Interviewer: The target is the bacterial molybdopterin synthase sulfur carrier subunit: MIVEVRYFAVLRERAGLAAESVETAVGTAAELYDELAARHAFDLPRTLLRVAVNEEFADWSHRLSPGDRIVFIPPVAGG

The starting binder is a nanobody, numbered sequentially rather than by an antibody scheme: QVQLQESGGGLVQAGGSLRLSCAASGTTFGYYEDGWYRQAPGKQREWVAGIDTDGTAYYADFVKGRFTISRDNAKNTVFLQMNSLKPEDTAVYYCNRDILTFPLKPAPWGKGTQVTVSS

Modelled complex:
Amino acid sequence: MIVEVRYFAVLRERAGLAAESVETAVGTAAELYDELAARHAFDLPRTLLRVAVNEEFADWSHRLSPGDRIVFIPPVAGG
Amino acid sequence: QVQLQESGGGLVQAGGSLRLSCAASGTTFGYYEDGWYRQAPGKQREWVAGIDTDGTAYYADFVKGRFTISRDNAKNTVFLQMNSLKPEDTAVYYCNRDILTFPLKPAPWGKGTQVTVSS
Repeated sequence: MIVEVRYFAVLRERAGLAAESVETAVGTAAELYDELAARHAFDLPRTLLRVAVNEEFADWSHRLSPGDRIVFIPPVAGG
Repeated sequence: QVQLQESGGGLVQAGGSLRLSCAASGTTFGYYEDGWYRQAPGKQREWVAGIDTDGTAYYADFVKGRFTISRDNAKNTVFLQMNSLKPEDTAVYYCNRDILTFPLKPAPWGKGTQVTVSS
């Protein structure tokens, strides 16, 4: 399936890109993060992150659907 | 609504320097990242550098050590200092503000500023 992923802060820097379309066979947001962490060499564990799907905060157990818009949110200082 | 306008592009020889400016108008609350992007003919737009709400800078690997992003909060202006320019840096450069809010609001792209690096 194809999902859309957006990165911020250190994740954006490690990935080298702000957003990407990802073709994946995994079923959950947690599995997606693990796949992308291996691809981009992310070194932040999920316990330090939040995930949002389709503009709402989600659990890491969220089941992916085609066209999901996913944001991985690292620790960031609020403004 | 935030509007962003790029300037400072031009023609420069390889090894030279340019400073791009991005004037922002409007107020943004919460976390955001201002970024520079570039697009060469026939290629996809690519992220170059970003600066977040706290002033922390982030860089793509292909520009680390050569480019510096900065922001003057009093002037609401973001800069990209480009040193040691190479012909492969030739592109239209855009700035954009990516706001971490829900719903996510698409930021409109400006016209960009052309940077041309000759050998």

Designer: Every structure and outcome here is a computed prediction, not a measurement.

Interviewer: Do the binder edits Y58H, D98E and P103F together improve binding, or are they a liability?

Designer: They are predicted to be a large liability. In the baseline, binder Y58 in CDR2 rests against target A9, V10 and E13. In CDR3, D98 forms salt bridges with target R6 and R12, while P103 only grazes target E55. The variant has no reliable placement, and no edit can be blamed individually. The starting design remains the baseline.

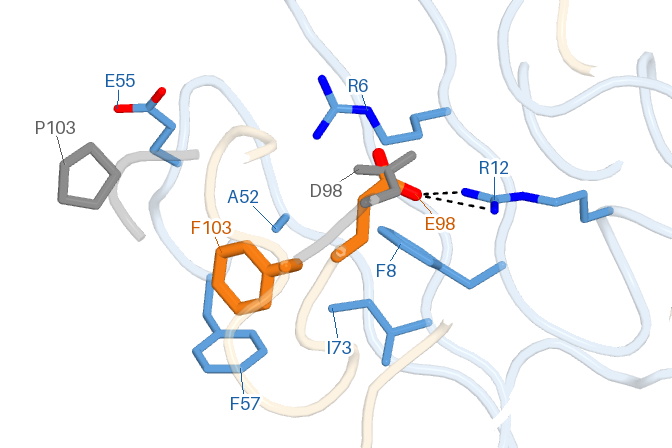
D98E and P103F are shown with old side chains in gray, new ones in orange, and target residues including R6, R12 and E55 in blue. In every panel, a dashed line is a polar contact in that particular model; the discussion ignores those that don't recur across predictions.

Interviewer: Predict the consequence of D98L alone for target engagement.

Designer: Much weaker engagement is expected, so the edit is dropped. Leucine is roughly aspartate's shape but carries no charge, and no convincing complex emerges. The likely cause is the loss of charge pairing with target R6 and R12.

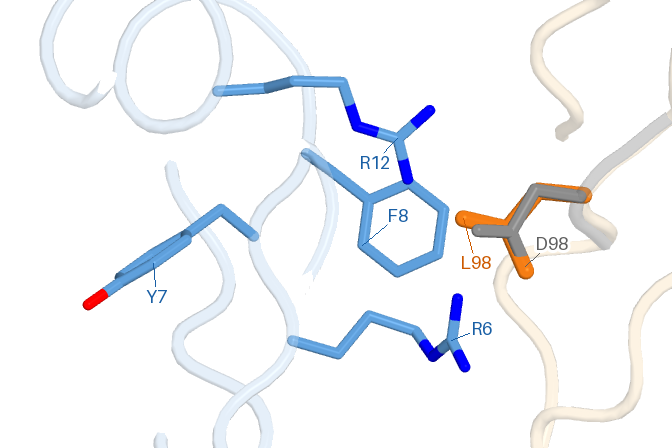
D98L is overlaid on the baseline pose beside target R6, F8 and R12.

Interviewer: Is the combination of Y31W, Y59F and L104F bad news for binding?

Designer: No, the prediction is good news, and all three edits enter the baseline. In CDR1, W31 keeps the tyrosine's contacts with target F8 and V76 and also reaches A9. Binder F59 retains the hydrogen bond to target E13, which uses the binder's backbone and needs no hydroxyl. Binder F104 lies against target E55, which leucine only brushed.

Elsewhere, binder Y37 gains a hydrogen bond to target R12, while binder D54 leaves target A77 and binder D98 stops packing against target R6 but keeps the salt bridge. Larger rings may cover the surface better, though no single edit can take the credit.

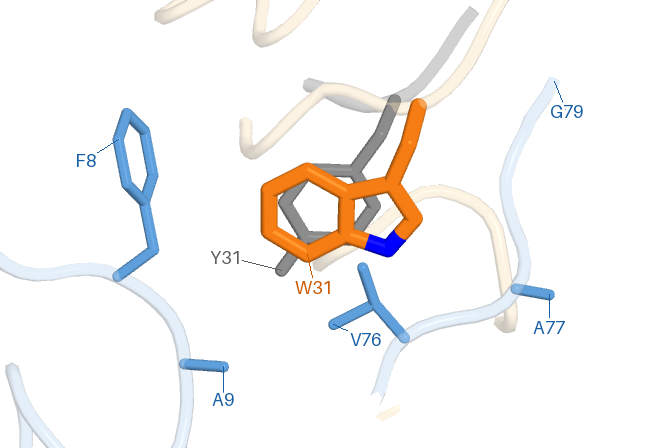
Y31W is shown with target F8, A9 and V76.

Interviewer: Does Y58L improve binding, or is it a liability?

Designer: It's a severe predicted liability, and the baseline keeps tyrosine. With leucine, the binder cannot be placed with any certainty. Hydrophobicity alone seems insufficient: a branched side chain probably cannot cover target A9, V10 and E13 as the flat ring does.

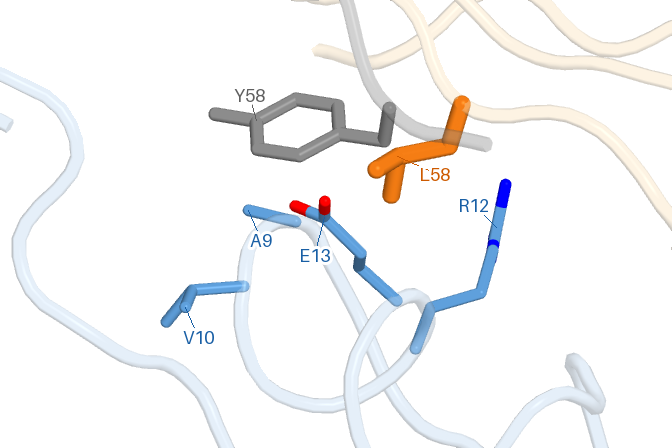
Y58L is shown with target A9, V10 and E13.

Interviewer: What would Y58R, F102N and F104W do to target engagement?

Designer: They are expected to weaken it greatly, so none is kept. In the baseline, binder F102 sits against target A52, E55 and F57, and binder F104 also touches E55. This step changes both and removes the ring at binder position 58. It yields no dependable pose, and the effects cannot be separated.

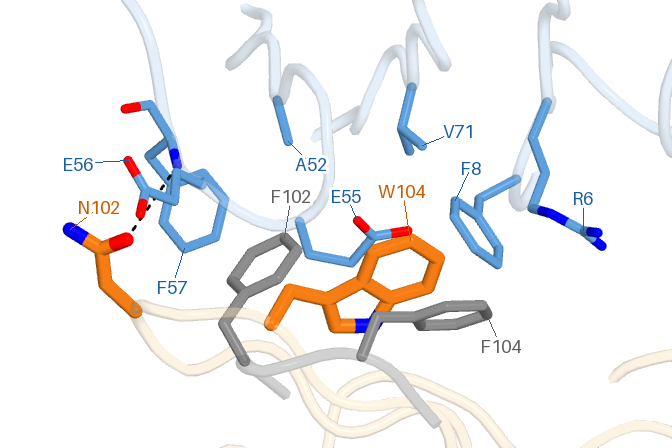
F104W and F102N appear near target A52, E55 and F57.

Interviewer: Is G30I bad news for binding?

Designer: Yes, very bad news in the prediction, and glycine stays. Neither residue makes lasting contact with the target from this CDR1 position, yet the binder shifts. Its W31 leaves target F8 and V76, and its E33 stops packing against target R12. Binder Y32 instead meets target F8 and A9 and hydrogen bonds to the backbone of P74. Glycine may permit a loop shape that isoleucine resists.

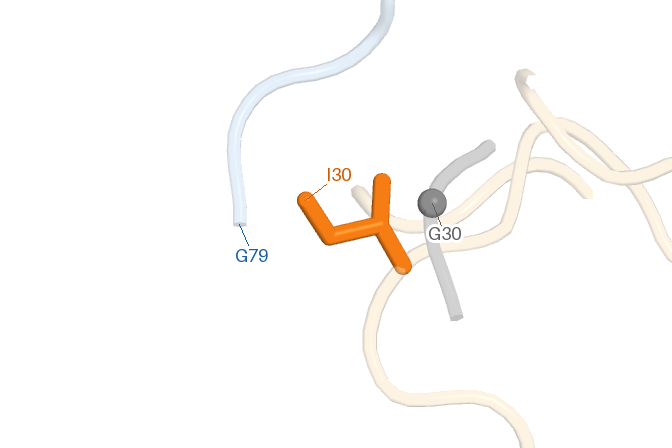
G30I is shown with target G79.

Interviewer: Does F102D help binding, or is it a liability?

Designer: Neither; it's predicted to be about neutral, and the baseline stands. The ring's contacts with target A52, E55 and F57 disappear, and aspartate sits near the like charge of E55. Binder F104 also loses that glutamate. However, binder P103 gains a backbone hydrogen bond to target R6 and contacts with F8 and V71, which may compensate.

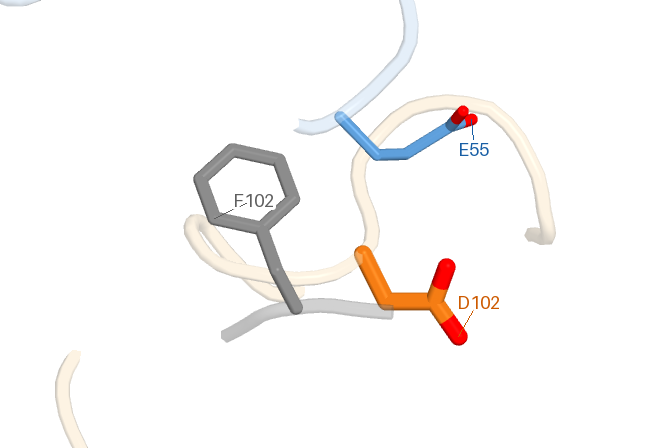
F102D is shown near target E55, with the old binder overlaid on the new pose.

Interviewer: Predict the consequence of Y58D for target engagement.

Designer: Far weaker engagement is expected, and the edit is discarded. No trustworthy pose results. Aspartate is probably too short to cover target A9 and V10, and it would bring negative charge toward E13. Since uncharged leucine also fares badly, losing the ring is the simpler shared explanation.

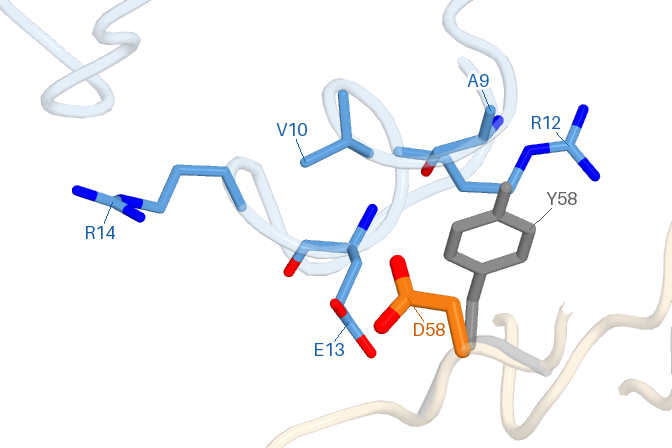
Y58D is overlaid on the baseline pose beside target A9, V10 and E13.

Interviewer: Are Y58L, D98E and L100M together bad news for binding?

Designer: Yes, predicted binding is far worse, so the baseline holds. Binder L100 normally nestles against target F8 and I73, but this variant finds no clear placement. Y58L is already very damaging alone, so the step says little about methionine at 100 or a longer acid at 98.

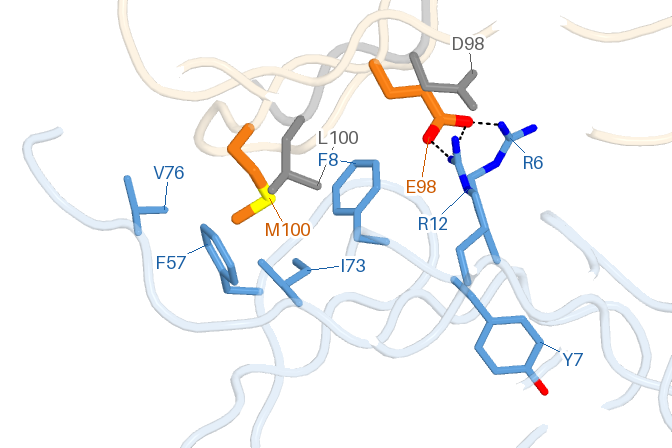
L100M and D98E appear with target R6, F8, R12 and I73.

Interviewer: Is D98F an improvement or a liability?

Designer: It's a major predicted liability and is not kept. A ring could in principle stack against target F8 or an arginine, but no credible complex forms. As with leucine, a nonpolar side chain apparently cannot replace the salt bridges to target R6 and R12.

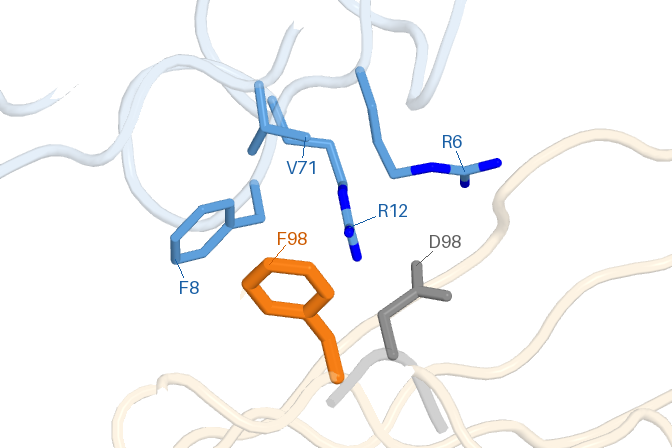
D98F is shown with target R6, F8 and R12.

Interviewer: What do you expect W31I, Y58H and D98R to do to engagement?

Designer: The prediction is much weaker engagement, leaving the baseline unchanged. Arginine would put a positive charge beside target R6 and R12, isoleucine offers target F8 and V76 less surface than tryptophan, and binder Y58 is replaced again. Any of these could contribute, and the pose is too uncertain to say more.

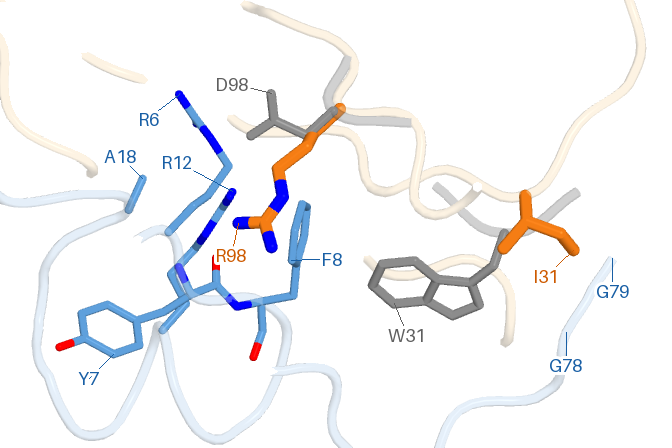
W31I and D98R are overlaid on the baseline pose near target R6, F8 and R12.

Interviewer: Is Y58F bad news for binding?

Designer: Yes, predicted binding is worse, though less drastically than with leucine or aspartate. Phenylalanine still covers target A9, V10 and E13, and binder F104 gains contact with target R6. The ring seems enough to preserve the pose, but the contacts don't explain the cost of losing the hydroxyl. Tyrosine stays.

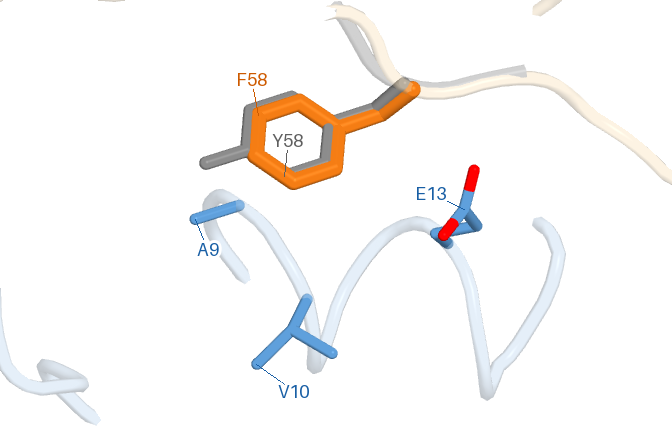
Y58F is shown with target A9, V10 and E13.

Interviewer: Do W31Y, E33L and D98M improve binding, or are they a liability?

Designer: They are a heavy predicted liability, and all are dropped. In the baseline, binder E33 forms a salt bridge with target R12 and a hydrogen bond to the backbone of A9. The variant has no settled pose. Tyrosine at 31 is compatible with the starting interface, so removing both acids is the likelier cause.

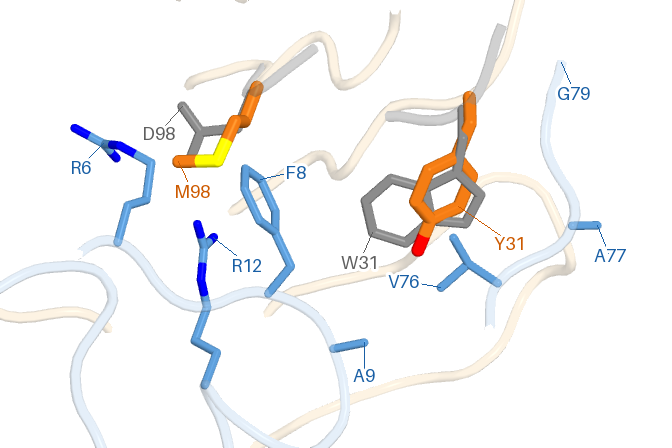
W31Y and D98M are overlaid on the baseline pose beside target R6, F8, R12 and V76.

Interviewer: Predict the consequence of W31Y, Y58S and L100F for engagement.

Designer: Engagement is expected to fall sharply, so the baseline stays. The binder cannot be reliably positioned. Serine removes the ring at 58, which may be enough to explain that. Phenylalanine might also crowd target F8 and I73, but this step doesn't isolate it.

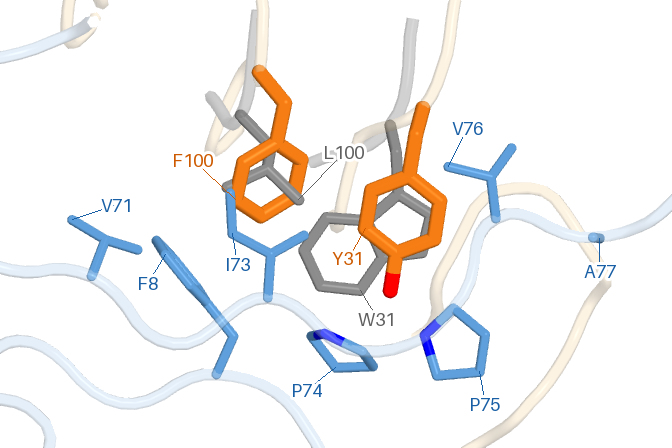
W31Y and L100F appear with target F8, I73 and V76.

Interviewer: Is L100E bad news for binding?

Designer: Yes, modelled binding is worse, and the edit is set aside. Leucine's contacts with target F8 and I73 vanish, and glutamate finds no consistent partner. Binder F104 moves from target E55 to F8. A charged group probably suits this nonpolar patch poorly because it would have to shed water to sit there.

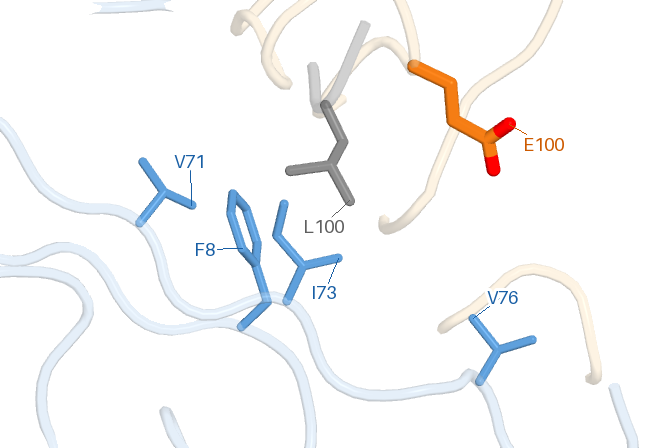
L100E is shown with target F8, V71 and I73.

Interviewer: Are W31M, Y58I and F104N an improvement or a liability?

Designer: They are a large computed liability, and none carries forward. Each removes an aromatic side chain, from against target F8, V10 and E55 respectively, and no well-defined complex remains. The other substitutions at 58 make Y58I a suspect, though its share is unknown.

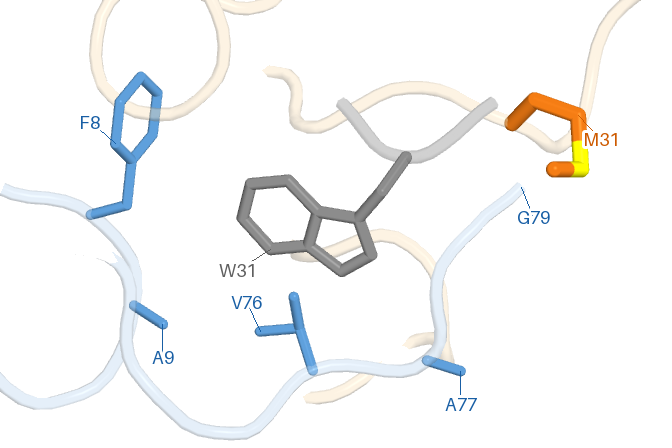
W31M is overlaid on the baseline pose near target F8, A9 and V76.

Interviewer: What is the consequence of L100P for target engagement?

Designer: Stronger engagement is predicted, and proline joins the baseline. It keeps leucine's contacts with target F8 and I73 and adds a hydrogen bond from its backbone to target R6. Neighboring contacts change too: binder T101 now touches target F57, binder F102 leaves target A52 and F57, and binder F104 leaves target E55. Proline may hold CDR3 in a favorable shape while supplying the nonpolar surface that glutamate lacks.

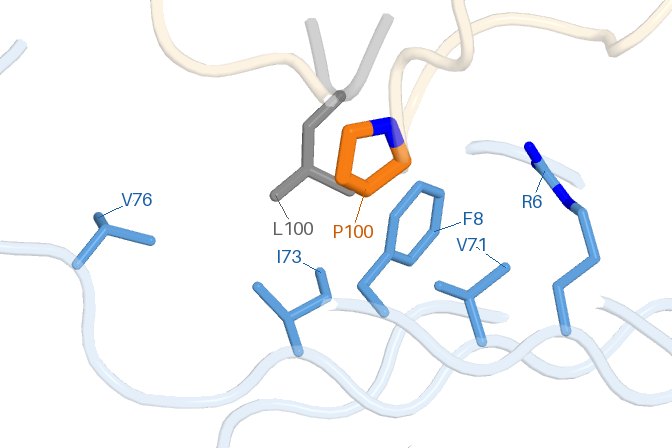
L100P is shown with target R6, F8 and I73.

Interviewer: Which design is best overall?

Designer: The one carrying Y31W, Y59F, L100P and L104F. It is predicted to be far better than the start, with moderate confidence in its interface: QVQLQESGGGLVQAGGSLRLSCAASGTTFGWYEDGWYRQAPGKQREWVAGIDTDGTAYFADFVKGRFTISRDNAKNTVFLQMNSLKPEDTAVYYCNRDIPTFPFKPAPWGKGTQVTVSS

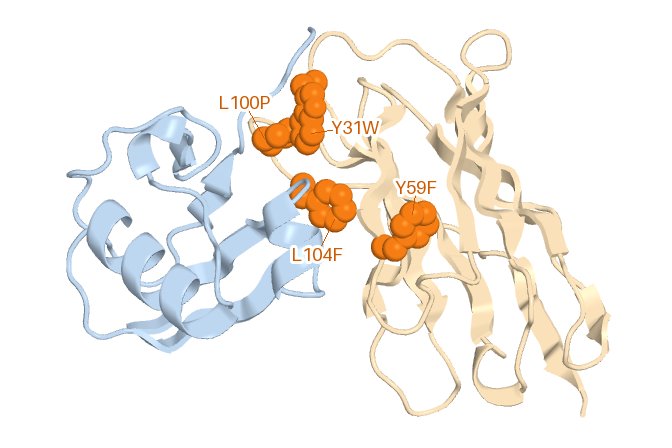
The whole final complex has the target in pale blue, the binder in pale orange, and side chains that differ from the start as orange spheres.

Interviewer: What does this target want from a binder?

Designer: The predictions favor acids facing its arginines. Binder D98 pairs with target R6 and R12, and binder E33 and Y37 also engage R12. The evidence is firmest for D98, where leucine or phenylalanine alone is very costly.

They also favor an aromatic ring at binder position 58, preferably tyrosine, over target A9, V10 and E13. Around target F8, I73 and V76 they favor nonpolar side chains: proline at binder position 100, and tryptophan at 31, although its benefit appears only alongside other edits. The binder's framework W47 contacts target R12, E13, G16 and A18, but its importance is untested.

Binder positions 59, 100 and 102 make hydrogen bonds through the backbone, so loop shape probably matters as well, while the side chain at 102 looks comparatively forgiving. The predictions argue against removing the charge at 98, losing the ring at 58, placing an acid at 100, or putting a bulky, branched residue in place of G30, even though that glycine has no stable contact with the target.